# Nanobody variants against a phenylalanine--tRNA ligase domain

The target was the FDX-ACB domain of the phenylalanine--tRNA ligase beta subunit from Rickettsia bellii.

Target sequence: SDYQANFRDYAFIIARDQPVGEIISYINNFNKKLVKSVILFDIYSGDKLPSGKKSIAIRVGLQADDRTLNEDDLNSFSKDLIANIEQKFQGTLR

Starting nanobody, numbered sequentially: EVQLVESGGGVVQPGGSLRLSCAASGFTFDDYLMYWYRQAAGIERELIAAITFDGNTKYVDSVKGRFTISRDNSENTMYLQMNSLRAEDTGLYYCARGRFRIVNGEFVPNPNSWGQGTLVTVSS

This is the structural model for those sequences.
Amino acid sequence: SDYQANFRDYAFIIARDQPVGEIISYINNFNKKLVKSVILFDIYSGDKLPSGKKSIAIRVGLQADDRTLNEDDLNSFSKDLIANIEQKFQGTLR
Amino acid sequence: EVQLVESGGGVVQPGGSLRLSCAASGFTFDDYLMYWYRQAAGIERELIAAITFDGNTKYVDSVKGRFTISRDNSENTMYLQMNSLRAEDTGLYYCARGRFRIVNGEFVPNPNSWGQGTLVTVSS
Repeated sequence: SDYQANFRDYAFIIARDQPVGEIISYINNFNKKLVKSVILFDIYSGDKLPSGKKSIAIRVGLQADDRTLNEDDLNSFSKDLIANIEQKFQGTLR
Repeated sequence: EVQLVESGGGVVQPGGSLRLSCAASGFTFDDYLMYWYRQAAGIERELIAAITFDGNTKYVDSVKGRFTISRDNSENTMYLQMNSLRAEDTGLYYCARGRFRIVNGEFVPNPNSWGQGTLVTVSS
């Protein structure tokens, strides 16, 4: 694709025993037309989180094959993604 | 602190078998992709096998059908079963871990920690 790629970073608090690979795969498959990369770049499990929780930081690369994504497209994607992570994995956005 | 400790290397005849182990500590094993790399003398380390947290595997062509990577998440251990060994398999074998990275629907190697290596010598 010749269209510009966009990146969005997300941090989620999830259960410590939740395998992060399931979340990464879920995001990769969430919108296959738009999601071109998913990178886990940080995991934090320190005492500043509630017991039994961990924080993960994820960079999602977004690109359409047929146009450049605008801010409304990116915000809509983020809103949908966050809602689905909350529903499926009981994650909360930081 | 992250530790990866390889074992099981040794001297073996062509056609023989070895099983390598990598004991991991200091991190949540299930959160990482795990890799075996090897390094022959005078050559850069090469990825030979990778395994996801749920057991999906990938191999370079030169070892497909001969090597099997596996992991036991309850024991924080990864294995490499090497069968039908050839002289060109001689080298230092490294355990590595990496964070999850997907590009264009495929997991991409992203190693960020390494063991010290275990030597495998295949000779007559």

All structures and binding changes described here were predicted by computation, not observed in experiments.

## Trial 1: F to L at position 53

Swapping F to L at position 53, in CDR2, was computed to be unfavorable against the starting design, the initial reference. The ring had rested against target P19, G21 and E22. The variant could not be placed reliably, leaving its contacts unknown.

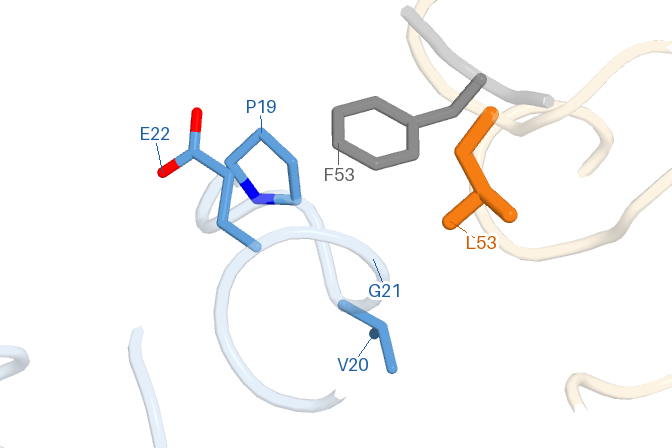
F (gray) to L (orange) at position 53, with target P19, V20, G21 and E22 in blue. The close-ups each come from a single predicted structure, whose polar contacts are dashed; some don't hold up in repeat predictions, and the text doesn't count them.

## Trial 2: D to S at position 31

In CDR1, D to S at position 31 was computed to be unfavorable. Aspartate had touched target V20 and I43 and formed a salt bridge with K54. Losing the charge may have mattered, although the variant's pose was uncertain.

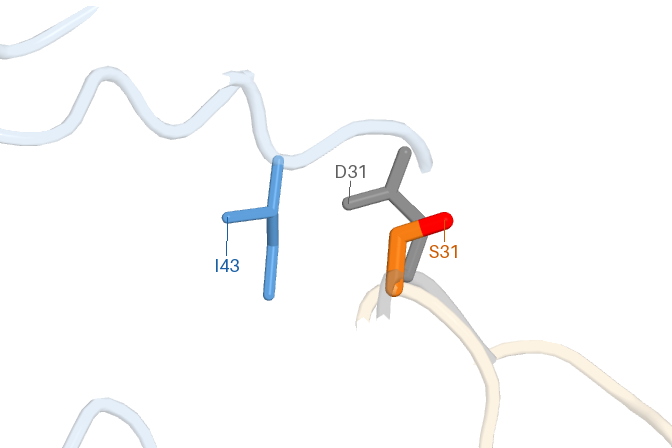
D to S at position 31 with target I43, the old binder overlaid on the new pose.

## Trial 3: N to D at position 104

N to D at position 104, in CDR3, was computed to be roughly neutral and was not kept. Asparagine had shared a backbone hydrogen bond with target K36. Such bonds need no particular side chain, but no dependable pose showed whether this one survived.

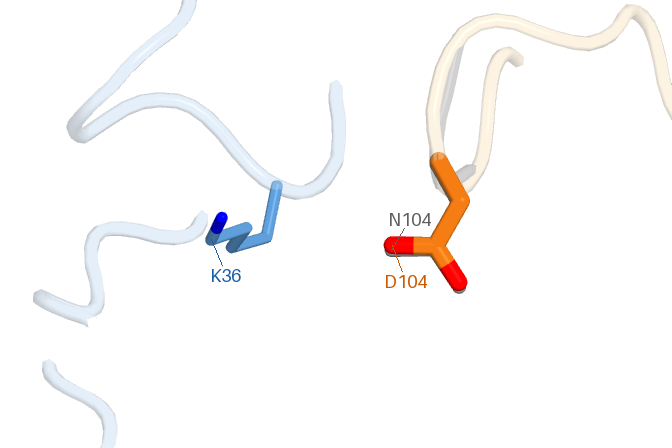
N to D at position 104, with target K36.

## Trial 4: Y to I at position 32

An unfavorable change was computed for Y to I at position 32. This CDR1 tyrosine had only grazed target I43, and the variant's placement was uncertain, so the contacts did not explain the result.

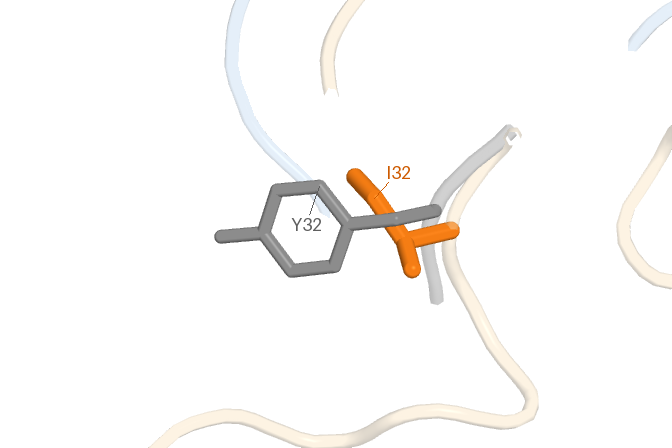
Y to I at position 32, the old binder overlaid on the new pose, with no target residue near enough to draw.

## Trial 5: R to L at position 99

R to L at position 99, in CDR3, was computed to be strongly favorable, and the variant became the reference. Arginine had contacted only target F41, whereas leucine reached L40, F41 and I43. These hydrophobic strand residues probably suited a nonpolar partner better than a charged one.

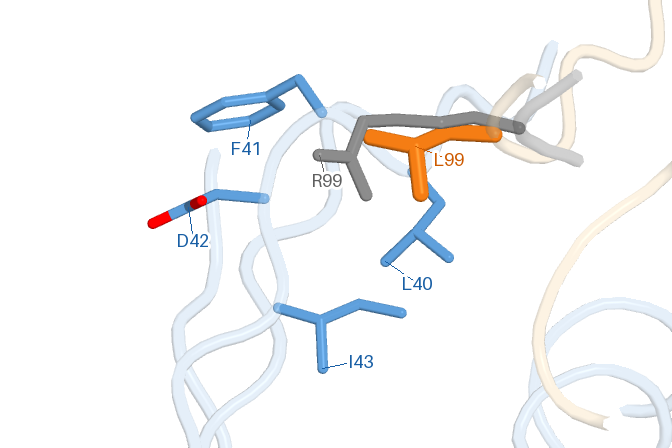
R to L at position 99, with target L40, F41, D42 and I43.

## Trial 6: N to M at position 110

Against the new reference, N to M at position 110 was computed to be strongly unfavorable. This CDR3 asparagine had made no persistent target contact, and the variant lacked a reliable pose. The contacts offered no explanation, though an effect on loop shape was conceivable.

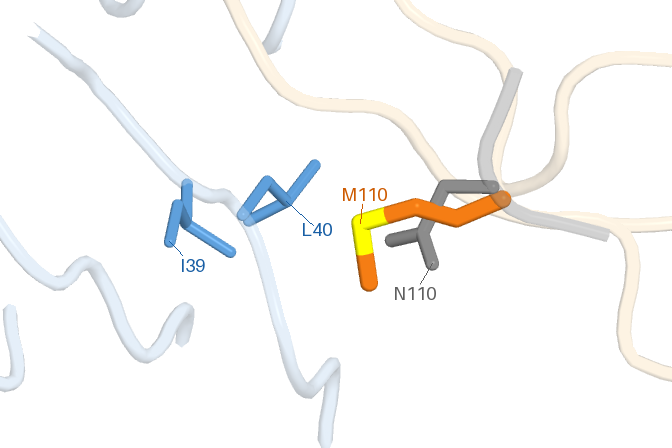
N to M at position 110, with target I39 and L40.

## Trial 7: I to V at position 102

The swap of I to V at position 102 was computed to be unfavorable. Valine kept the backbone hydrogen bond with target V38 and the contact with N28 but, one carbon smaller, missed I24. A new hydrogen bond from binder D31 to the target V20 backbone apparently did not compensate.

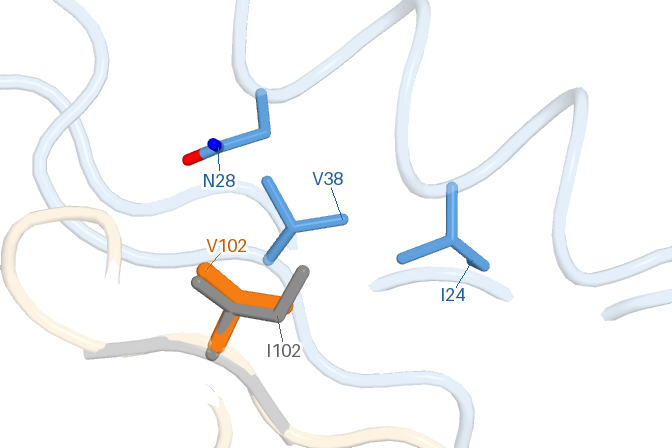
I to V at position 102, with target I24, N28 and V38.

## Trial 8: L to N at position 99

L to N at position 99 was computed to be unfavorable. Asparagine still touched target L40 and added a hydrogen bond to its backbone, but gave up F41 and I43. Covering the hydrophobic patch seemed worth more than the polar bond.

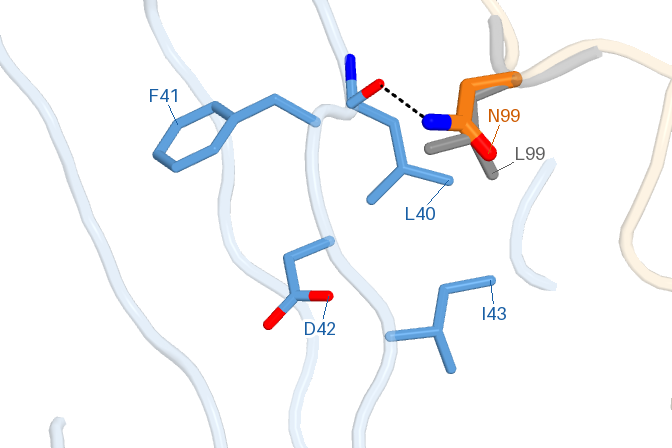
L to N at position 99, with target L40, F41, D42 and I43.

## Trial 9: F to L at position 100

For F to L at position 100, the computed effect was unfavorable. The ring had spanned target G21 and I24 on the helix and L40 on the strand. Leucine preserved the backbone hydrogen bond with L40 but packed only against I24, suggesting it was too small to bridge the site.

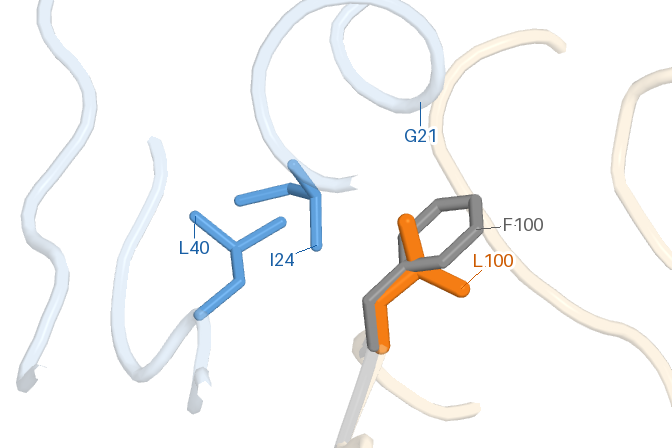
F to L at position 100, with target G21, I24 and L40.

## Trial 10: D to V at position 31

D to V at position 31 was computed to be strongly unfavorable. No trustworthy pose emerged. Valine might suit target V20 and I43 but, like serine, could not replace the salt bridge to K54, again suggesting a role for the charge.

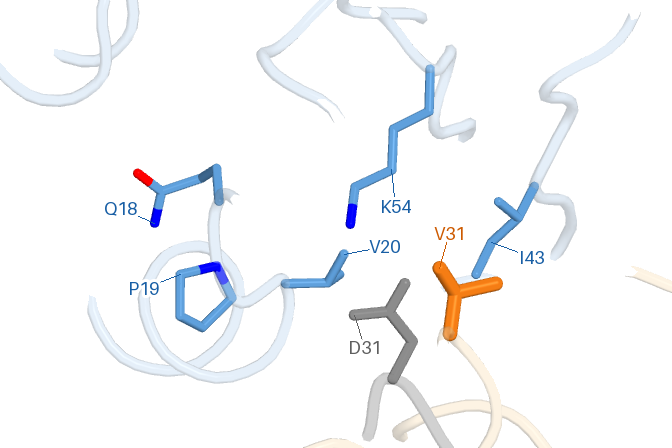
D to V at position 31, with target Q18, P19, V20, I43 and K54.

## Trial 11: R to W at position 101

A strongly unfavorable result was computed for R to W at position 101. Arginine had only brushed target V38 and I39. Tryptophan settled against I39, but binder F100 lost target G21 and binder I102 lost target I24. The bulky ring may have displaced its CDR3 neighbors from the helix.

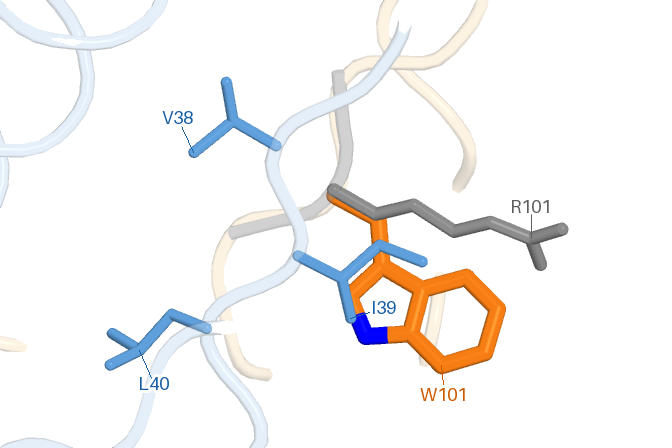
R to W at position 101, with target V38, I39 and L40.

## Trial 12: G to N at position 105

G to N at position 105 was computed to be favorable and joined L99 in the reference. Glycine had scarcely reached target N28, whereas asparagine formed hydrogen bonds with both N28 and K32. Giving these polar residues an amide partner plausibly explained the gain.

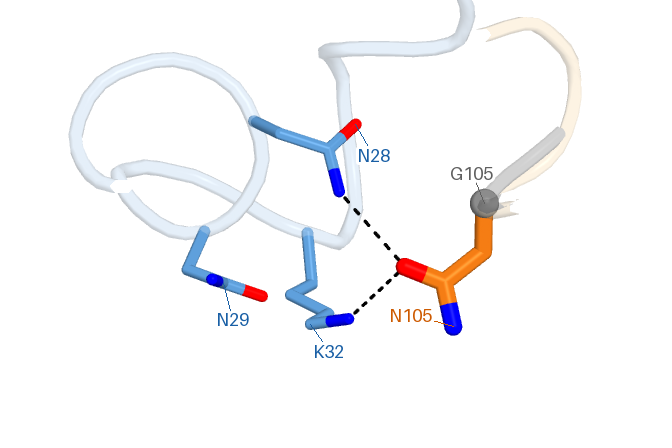
G to N at position 105, with target N28, N29 and K32.

## Trial 13: F to W at position 100

F to W at position 100 was computed to be about neutral, leaving the reference unchanged. Tryptophan retained the contacts with target G21, I24 and L40, including the backbone bond. The larger ring seemed tolerated, although binder F53 lost target G21 and binder N105 lost its bond to target K32.

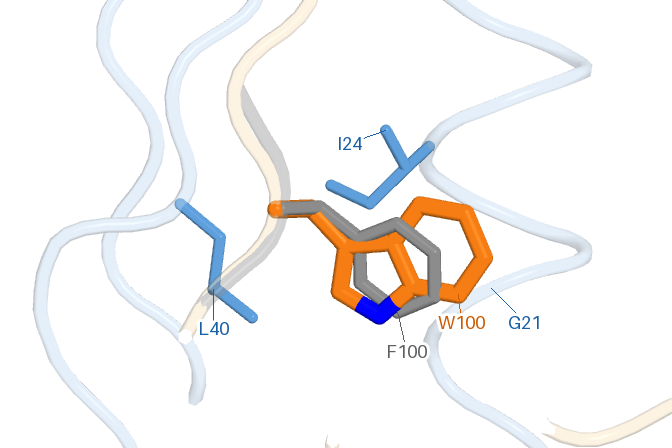
F to W at position 100, with target G21, I24 and L40.

## Trial 14: F to Y at position 100

Swapping F to Y at position 100 was computed to be favorable, and Y100 entered the reference. Tyrosine lay against the same target residues, G21, I24 and L40, and kept the backbone bond. The contacts did not reveal why the added hydroxyl helped.

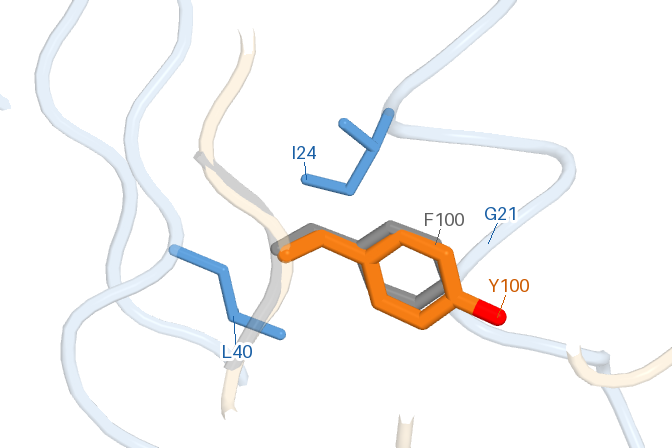
F to Y at position 100, with target G21, I24 and L40.

## Trial 15: F to L at position 53

On this reference, F to L at position 53 was again computed to be unfavorable. Leucine held none of the ring's contacts with target P19, G21 and E22. Binder Y100 gained target V20, but binder D31 lost it and binder Y32 lost target I43, so the cost may have involved CDR1 too.

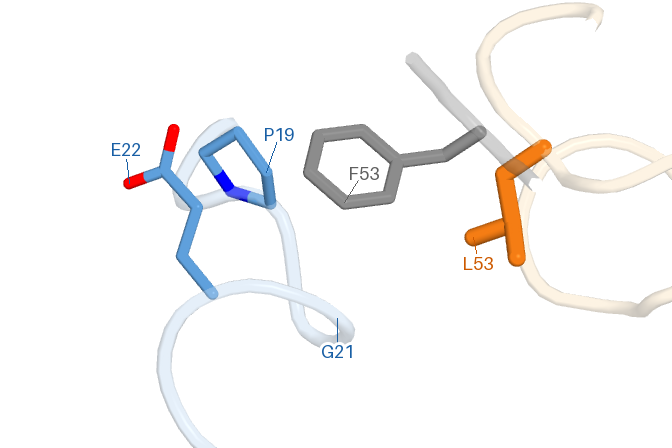
F to L at position 53, with target P19, G21 and E22.

## Trial 16: L to A at position 99

L to A at position 99 was computed to be strongly unfavorable. Alanine reached target L40 but not F41 or I43, suggesting that size mattered alongside hydrophobicity. New contacts of binder Y100 with target V20 and binder V103 with target S37 apparently could not compensate.

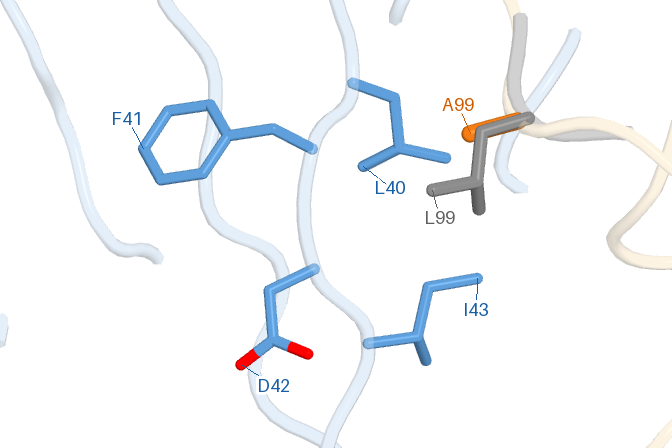
L to A at position 99, with target L40, F41, D42 and I43.

## Trial 17: F to S at position 53

The computed effect of F to S at position 53 was unfavorable. Serine made no lasting target contact in place of the ring's. Elsewhere, binder T28 gained a hydrogen bond to target R16, and binder D31 packed against target K54.

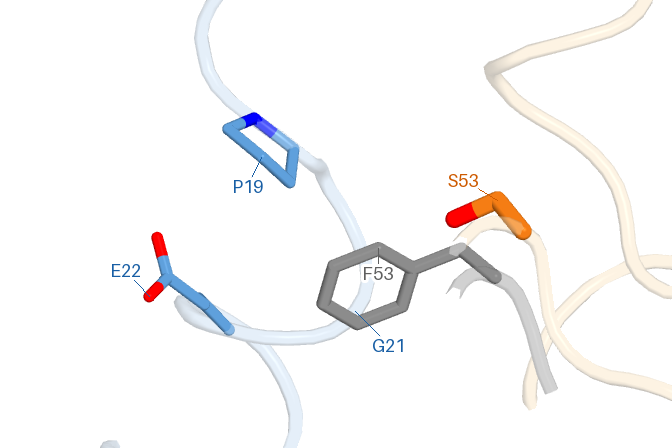
F to S at position 53, with target P19, G21 and E22.

## Trial 18: F to A at position 53

F to A at position 53 was computed to be roughly neutral and was not adopted. Alanine also lost the ring's contacts, while binder D31 traded packing against target V20 for K54. Lost ring contacts alone therefore could not explain the leucine and serine results.

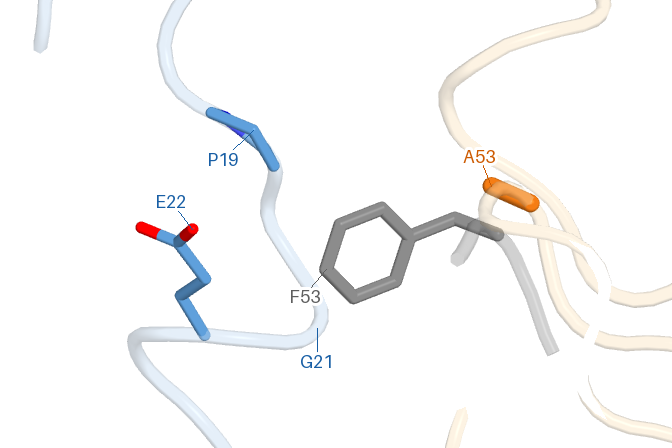
F to A at position 53, with target P19, G21 and E22.

## Trial 19: Y to V at position 100

Y to V at position 100 was computed to be unfavorable. Like leucine, valine kept the backbone bond with target L40 but packed only against I24. Binder D31, F53 and I102 lost target I43, P19 and I24, respectively, although D31 gained a hydrogen bond to the target V20 backbone. The ring may have helped seat the surrounding loops.

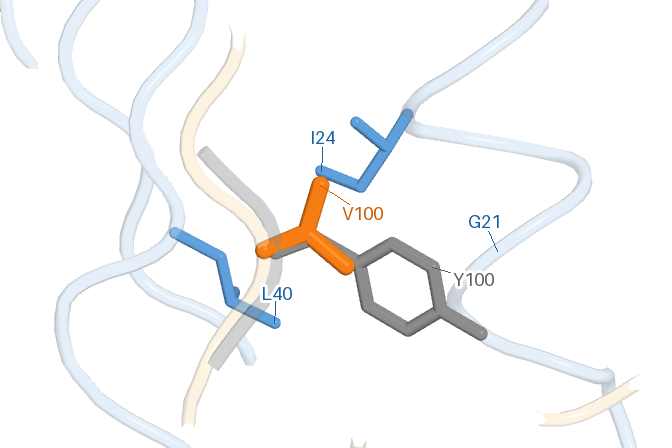
Y to V at position 100, with target G21, I24 and L40.

## The final design

The best design combined R to L at position 99, F to Y at position 100 and G to N at position 105. Together these swaps were computed to be strongly favorable relative to the start, with a confidently predicted interface.

Final sequence: EVQLVESGGGVVQPGGSLRLSCAASGFTFDDYLMYWYRQAAGIERELIAAITFDGNTKYVDSVKGRFTISRDNSENTMYLQMNSLRAEDTGLYYCARGLYRIVNNEFVPNPNSWGQGTLVTVSS

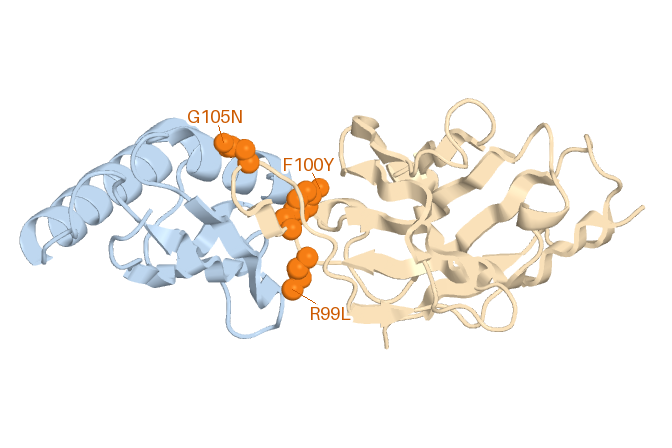
The final complex, with the target pale blue, the binder pale orange and side chains differing from the start as orange spheres.

## What this target wants from a binder

The predictions favored a CDR3 whose positions 100, 102 and 104 formed backbone hydrogen bonds with target L40, V38 and K36. Along it, they preferred leucine at 99 to cover target L40, F41 and I43, and an aromatic ring at 100, ideally tyrosine, to bridge helix and strand. They also favored isoleucine at 102 to reach target I24 and asparagine at 105 to bond with target N28 and K32.

Outside CDR3, the predictions supported aspartate at binder position 31, opposite target K54, and phenylalanine at binder position 53, although alanine did about as well there.

They disfavored charged, polar or tiny residues at 99 (R, N and A), smaller aliphatic residues at 100 and 102, tryptophan at 101, loss of the charge at 31, and leucine or serine at 53. The swaps at binder Y32 and N110 were also computed to be unfavorable, so sparse target contact did not make a position safe to change.